# A Minibinder on an AraC Effector-Binding Domain

The surface covered by this binder spanned helices, strands and loops of an AraC effector-binding domain-containing protein from Bacillaceae, mixing aromatic side chains with charged and polar ones. The binder was a helical miniprotein of 85 residues.

Target sequence: MKTRFETIEEFWVTGYKYVGSTAEIPQIWDKLNATLTTENISVETFYGVCVDFDREGKLHYIAGIQDLAEGSDREKVKIEAGRYIVATVEGGIPGIKPTFQALHERSDIQFRFSPNFEKYIYPVGATEDVIEVWMPIE

Starting binder: GKKMTKEELQKLIEKMKEIIKNAKSVEELKEKSIPILKKVSEAKDPEISQEFVKAMVQAVDELSKIKNPQFKRTVLNLLADFLYF

The two are predicted to dock like this:
Amino acid sequence: MKTRFETIEEFWVTGYKYVGSTAEIPQIWDKLNATLTTENISVETFYGVCVDFDREGKLHYIAGIQDLAEGSDREKVKIEAGRYIVATVEGGIPGIKPTFQALHERSDIQFRFSPNFEKYIYPVGATEDVIEVWMPIE
Amino acid sequence: GKKMTKEELQKLIEKMKEIIKNAKSVEELKEKSIPILKKVSEAKDPEISQEFVKAMVQAVDELSKIKNPQFKRTVLNLLADFLYF
């Protein structure tokens, strides 16, 4: 598993909130992409943020980008400044869960209290996307 | 293999509640909870995972007024990272 450490400034992710199981997450990404097309916004980087679980055990997840304008059906979440361990995901979306699990089993890092997130990178001219898992550390 | 029974799930839920209640640090919480989370994840049953997550969220909400908020966030991150996706 390829990892690196990053220190970042705080920033905001604005997008659409999904509440439920993982089976419906692709639909919020379709909505986000349609918004970007309609508003003529070109970005290479997308964020998936695991915000919370409600009392019914449903995940609250935001699919968004940096600096999207706020709107009545859009949600905004802060990514906290500080240190993160970053792992490159192998095997696409199915690789996200084992990557998170492997990071939690490391004994050389201490995790911090804020949401972790996925970063999806689609470089211009690239034939494949890059998926990263970002976990806050002390 | 054999599906996880409701009795097995309930035992894992009770073990996890005891760990949340008694752990003295985030490190102890993680160390003791990871084997349980792996067992639930390995069942590969969304209904089992959902029931486990619901029980854990209710448990940490009940404890949040007594326990350090760090424990709640740690449990939520572990649930997301082991059982979601």

All structures and binding effects described here were computed, and only experiments could confirm them.

At the start, the binder's second helix lay against the target's His104, Glu105 and Phe111, and its third against the target's Phe53, Glu56 and Gly57. Its fourth helix reached target residues including Phe53, His104 and Phe113, while its tail touched the target's Ile25, Leu59 and Tyr61, among others. Each variant was made from the best design so far, the incumbent, and compared with it. Every mutation was in the binder.

## 1. Phe71→Asn and Tyr84→Trp

This variant was predicted to leave the binder about as able to bind as before. Position 71, in the fourth helix, made no lasting contact in either form. In the tail, Tyr84 had rested on the target's Thr22, Ile25 and Leu59; tryptophan gave up Ile25 but reached Tyr18 and Ser21. The larger ring apparently traded one set of neighbours for another, and the starting design remained the incumbent.

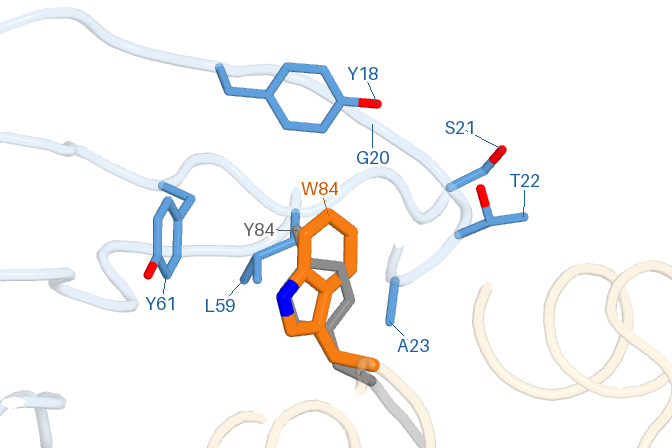
Tyr84→Trp near the target's Tyr18, Ser21, Thr22 and Leu59, with the old side chain gray, the new one orange and target residues blue. These views use one predicted model apiece and draw its polar contacts as dashes; the discussion ignores those that don't recur across predictions.

## 2. Ser41→Glu and Asp81→Asn

If tested, this pair was expected to come out level with the incumbent. Ser41, in the second helix, had only grazed the target, whereas glutamate formed a salt bridge with the target's Lys97. In the fourth helix, Asn81 kept aspartate's contacts with the target's Phe100 and His104 but lost the hydrogen bond to Asn116. The binder's Lys30 also left the target's Phe111. Gains and losses may have cancelled, and neither mutation was kept.

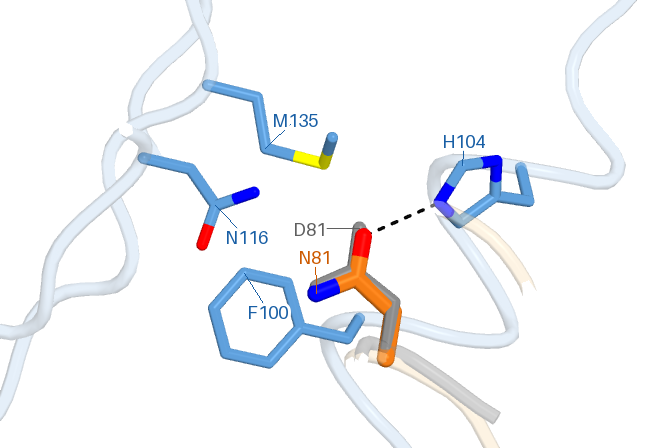
Asp81→Asn beside the target's Phe100, His104 and Asn116.

## 3. Lys30→Arg

Lys30→Arg likely made a tighter binder, according to the prediction. Lysine, in the second helix, had lain against the target's Phe111. Arginine preserved that contact and added a hydrogen bond to the backbone of the target's His104, while the binder's Arg73 gained contact with the target's Ser114. A flat guanidinium group can rest on a ring while donating hydrogen bonds, which plausibly explained the gain. This variant became the incumbent.

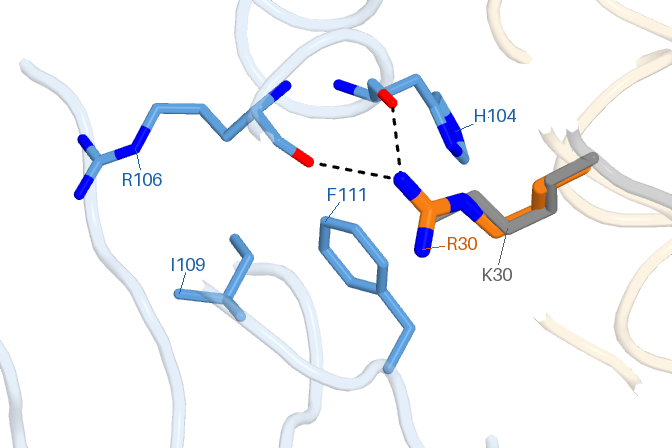
Lys30→Arg with the target's His104 and Phe111.

## 4. Val57→Trp, Asp61→Glu and Asn77→His

With these mutations, the modelled binder ended up binding worse. In the third helix, Trp57 extended valine's contact with the target's Phe53 to Asp54 and Arg55, while Glu61 lost aspartate's faint touch on Arg55. In the fourth, His77 kept asparagine's hydrogen bond to the backbone of the target's Ser114 and added packing along residues 113 to 115. The broader contacts did not explain the setback, and all three mutations were dropped.

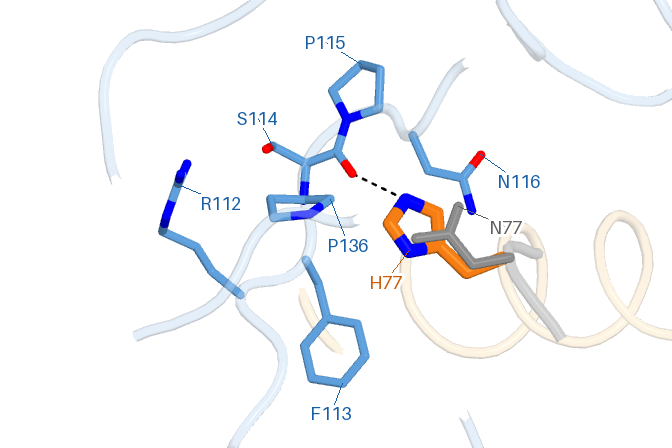
Asn77→His beside the target's Phe113, Ser114 and Pro115.

## 5. Asp61→Tyr, Gln70→Phe and Asp81→Trp

There was reason to expect much weaker binding from this trio. No reliable model of the complex emerged, so the new contacts were unknown. Previously, Asp61 had brushed the target's Arg55, Gln70 had lain on its Phe113, and Asp81 had hydrogen-bonded to its His104 and Asn116. Tryptophan may have been too bulky for that last site, but the three aromatic mutations could not be judged separately. None was retained.

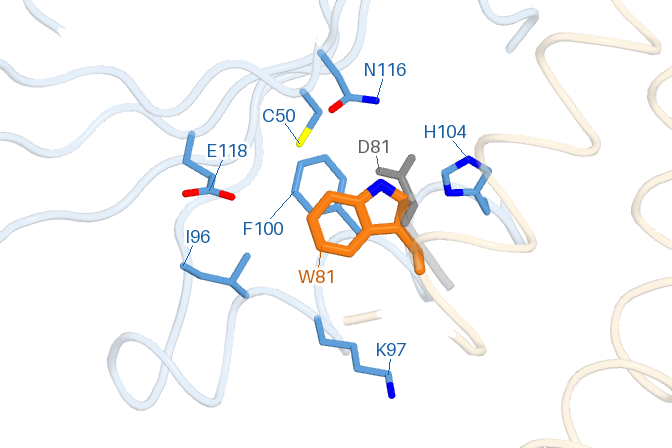
Asp81→Trp among the target's Phe100, His104 and Asn116.

## 6. Phe82→Arg

The binder with Phe82→Arg was predicted to bind far less avidly than the incumbent. Phe82, at the end of the fourth helix, had packed against the target's Gln101 and His104, with a backbone hydrogen bond to Gln101. The arginine variant could not be placed with confidence. A flexible, charged chain was presumably a poor substitute for the ring, and phenylalanine stayed.

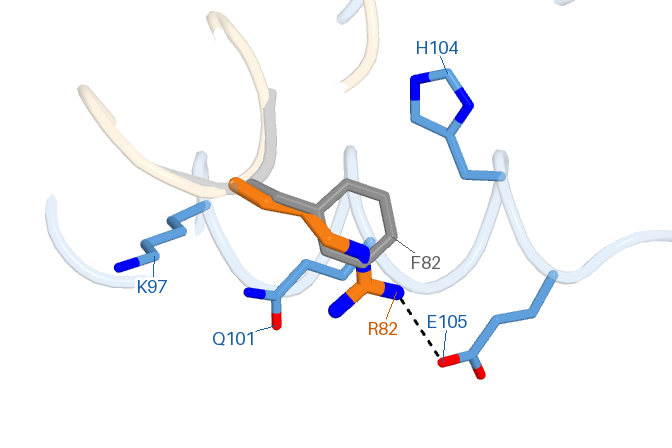
Phe82→Arg near the target's Gln101, His104 and Glu105.

## 7. Phe82→Thr

The Phe82→Thr variant was predicted to be less able to bind the target. Threonine preserved both the packing and the backbone hydrogen bond with the target's Gln101, but no longer reached His104. The binder's Arg73 also lost the target's Ser114. The short, branched side chain seemed unable to span both partners of the ring, and it was rejected.

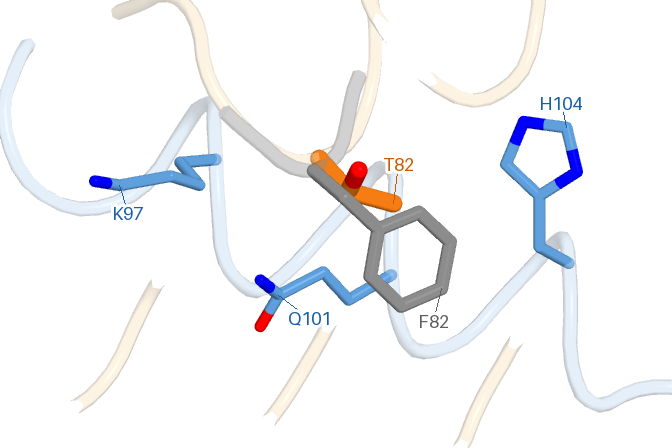
Phe82→Thr with the target's Gln101 and His104.

## 8. Leu78→Phe, Ala80→Gly and Phe82→Leu

In a test, this fourth-helix variant was expected to fall far behind the incumbent. Phe78 still met the target's His104, and Leu82 still met its Gln101 and His104, though without the backbone hydrogen bond. Ala80 had packed against the target's Cys50 and Phe53; glycine scarcely reached Phe53. Binder residues 57, 70 and 73 lost contacts too. Glycine removes a methyl group and tends to loosen helices, but its share of the loss was not isolated. The incumbent stood.

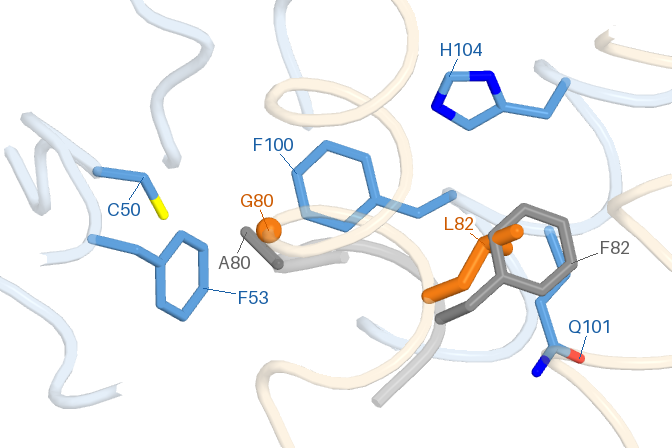
Phe82→Leu and Ala80→Gly with the target's Cys50, Phe53, Gln101 and His104.

## 9. Phe82→Pro

By prediction, Phe82→Pro likely made a much looser binder. No dependable binding arrangement was found. Proline removed the ring that had covered the target's Gln101 and His104, and, lacking an amide hydrogen, it may also have distorted the helix end leading into the tail. It was discarded.

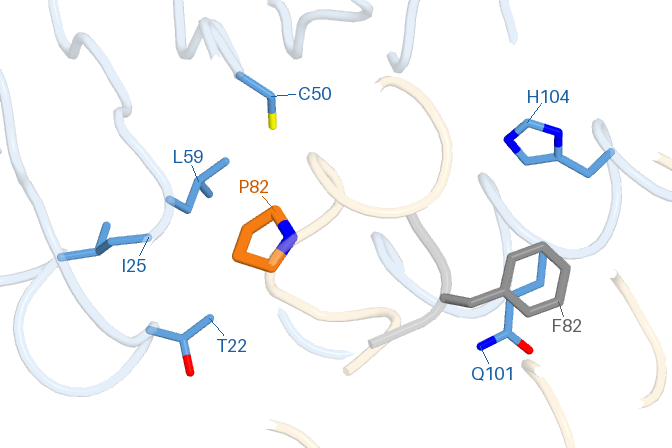
Phe82→Pro, with the variant laid onto the earlier design's pose near the target's Gln101 and His104.

## 10. Arg30→Tyr and Arg73→Tyr

As for this pair, the binder ended up binding worse in the model. Tyr30 kept arginine's contacts and added others with the target's His104 and Phe113. In the fourth helix, Arg73 had hydrogen-bonded to the backbone of the target's Val51 and packed against Phe113 and Ser114; tyrosine merely skimmed Phe113. Binder residues 70, 77 and 78 also lost contacts, although 41 and 74 gained some. Losing Arg73's long reach was the likelier cause, and both arginines stayed.

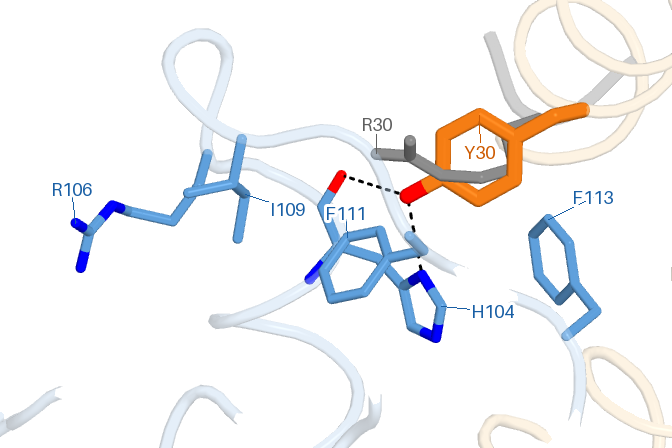
Arg30→Tyr beside the target's His104, Phe111 and Phe113.

## 11. Phe82→Tyr and Tyr84→Asn

There was reason to expect binding neither stronger nor weaker. Tyr82 kept a ring against the target's Gln101 and His104 and added a hydrogen bond to Glu105. Asn84 left the target's Ser21, Thr22 and Leu59 for Lys97. The neighbouring binder backbone gained hydrogen bonds, while the binder's Phe85 lost the target's Tyr61, Ile96 and Glu118. New polar contacts perhaps offset the lost tail packing, and the incumbent was unchanged.

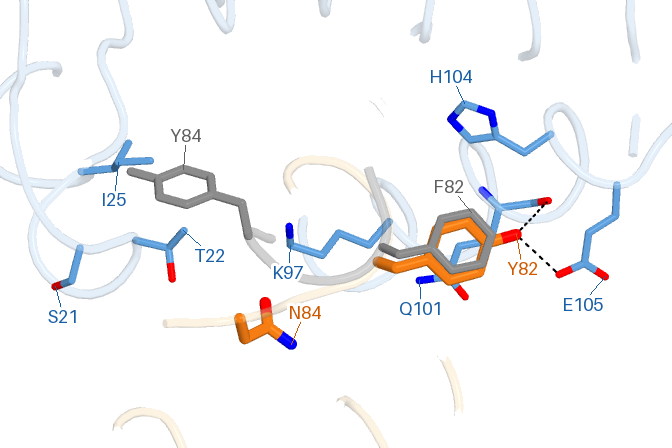
Tyr84→Asn and Phe82→Tyr with the target's Thr22, Lys97, Gln101, His104 and Glu105.

## 12. Val53→Thr and Tyr84→Phe

This binder was predicted to bind more avidly than the incumbent. Thr53, in the third helix, matched valine's packing on the target's Phe53 and Gly57. Phe84 gave up tyrosine's hydrogen bonds to the backbone of the target's Gly20 and Ser21, but added Tyr18, Ile25 and Tyr61 to its packing partners. Without a hydroxyl, the ring may have settled better among these largely nonpolar groups, although neither mutation was tested alone. Both were carried forward.

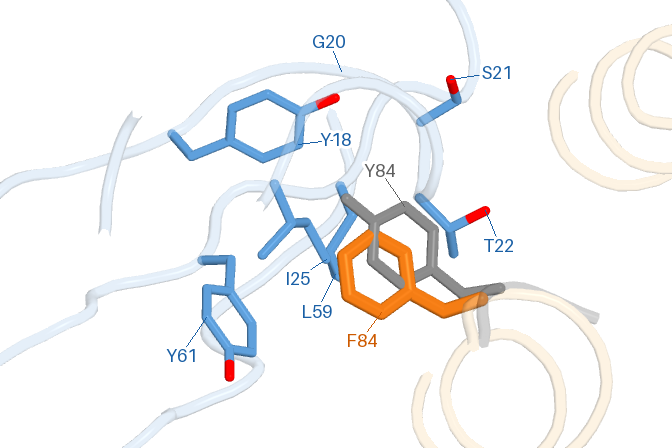
Tyr84→Phe among the target's Tyr18, Thr22, Ile25, Leu59 and Tyr61.

## 13. Asp81→Asn and Phe85→His

This variant was predicted to leave the binder less able to bind. Asn81 reproduced aspartate's contacts. At the binder's terminus, His85 gained a hydrogen bond to the target's Glu118 and contact with Cys50, but lost phenylalanine's packing on Tyr61 and Phe100. The binder's Phe84 also left the target's Tyr61. Reduced aromatic packing in this setting may have outweighed the new bond, and the pair was set aside.

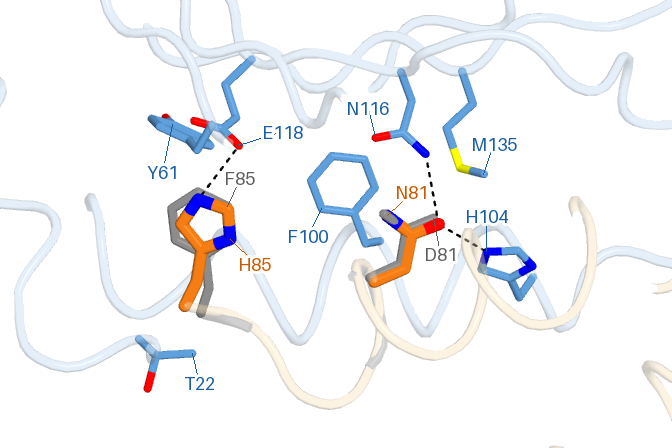
Phe85→His and Asp81→Asn with the target's Tyr61, Phe100, His104, Asn116 and Glu118.

## 14. Val26→Arg, Asp81→Tyr and Phe84→Tyr

If tested, this trio was expected to trail the incumbent by a wide margin. Arg26, in the second helix, exchanged valine's packing on the target's Phe113 for a hydrogen bond to the Ile109 backbone. Tyr81 lost the target's His104, and Tyr84 lost its Tyr18, Ile25 and Tyr61 while reaching Phe53 and Gly57. Binder residues 30, 34 and 38 also shed contacts, including a salt bridge to the target's Glu105, suggesting that the second helix had shifted. All three mutations were dropped.

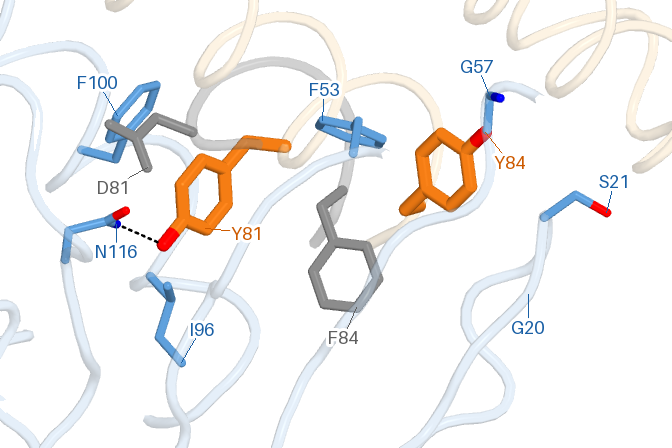
Phe84→Tyr and Asp81→Tyr with the target's Phe53, Gly57, Phe100 and Asn116.

## 15. Asn77→Asp and Asp81→Asn

This exchange likely made a tighter binder, in computed terms. Position 77 traded its hydrogen bond to the backbone of the target's Ser114 for one to Asn116. Asn81 retained aspartate's contacts with the target's Phe100, His104 and Asn116, while the tail lost its Ile25 and Lys97. The negative charge had moved one helical turn, and both residues now engaged the same target amide. Since earlier variants containing Asn81 had brought no gain, Asp77 or the pairing probably mattered. This became the incumbent.

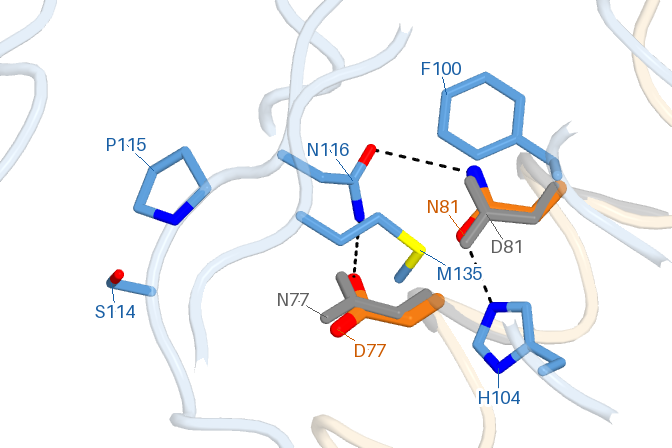
Asp81→Asn and Asn77→Asp with the target's His104, Ser114 and Asn116.

## 16. Val26→Pro, Gln70→Glu and Leu76→Phe

With this set, the binder ended up with better predicted binding. Pro26 and Glu70 stayed against the target's Phe113, and Phe76, in the fourth helix, stayed against its Phe53. The binder's Val57 and Arg73 gained the target's Arg55 and Pro115, respectively, while its Gln50 and Phe82 each lost a hydrogen bond. Ring-to-ring packing at position 76 may have helped, but the contacts singled out no cause. All three mutations were kept.

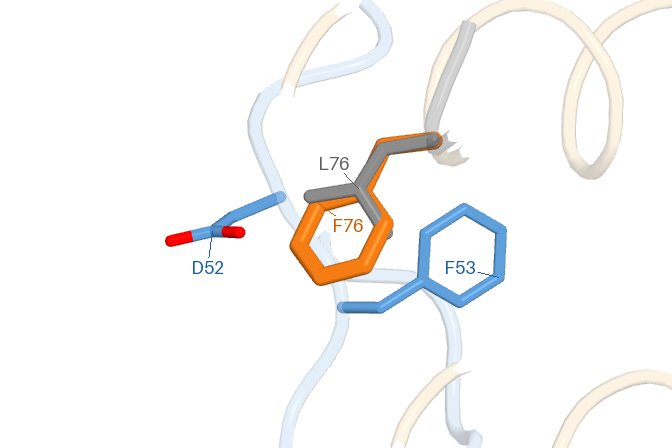
Leu76→Phe beside the target's Asp52 and Phe53.

## 17. Ile66→Val and Phe85→His

There was reason to expect essentially unchanged binding from this pair. Position 66, in the third helix, made no persistent contact either way. His85 again lost the target's Tyr61 and hydrogen-bonded to Glu118, but this time gained Phe100. Elsewhere, the binder's Asp61 lost a salt bridge to the target's Arg55. Histidine's effect thus appeared to depend on its surroundings, and the incumbent was retained.

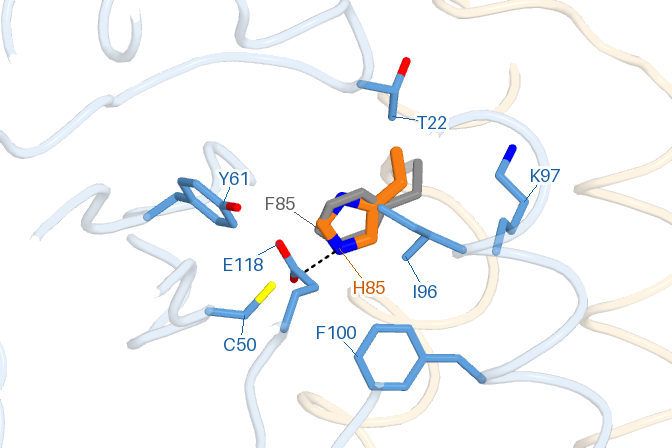
Phe85→His among the target's Tyr61, Ile96, Phe100 and Glu118.

## The resulting design

Variant 16 was the best overall, with a confidently modelled interface and far better predicted binding than the start. It carried Val26→Pro, Lys30→Arg, Val53→Thr, Gln70→Glu, Leu76→Phe, Asn77→Asp, Asp81→Asn and Tyr84→Phe.

Final binder: GKKMTKEELQKLIEKMKEIIKNAKSPEELREKSIPILKKVSEAKDPEISQEFTKAMVQAVDELSKIKNPEFKRTVFDLLANFLFF

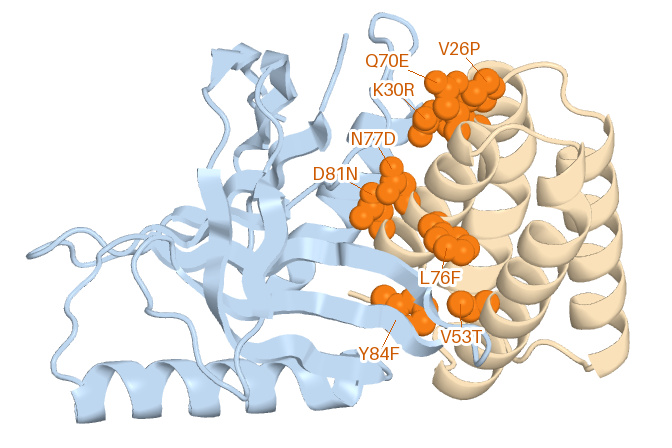
The final complex, with the target pale blue, the binder pale orange and side chains differing from the start as orange spheres.

## What the target wanted

The predictions favored a binder whose fourth helix and tail carried most of the interface. Phe76, Leu79 and Ala80 covered the target's Phe53, helped by Thr53 and Val57 from the third helix. Binder position 82 called for an aromatic ring across the target's Gln101 and His104. In the tail, the best design used phenylalanines at 84, against the target's Thr22 and Leu59, and at 85, against its Tyr61 and Ile96, although both positions tolerated alternatives in some combinations.

The favored polar groups were binder arginines at 30 and 73, each pairing hydrogen bonds with packing on a target ring, and the compact Asp77 and Asn81 at the target's Asn116. Arg30 was the only gain traced to a single mutation.

The predictions argued directly against arginine, proline or threonine at binder position 82. Less certainly, because other mutations accompanied them, they disfavored large aromatics at 81, glycine at 80, tyrosine at 73, tryptophan at 57 and arginine at 26.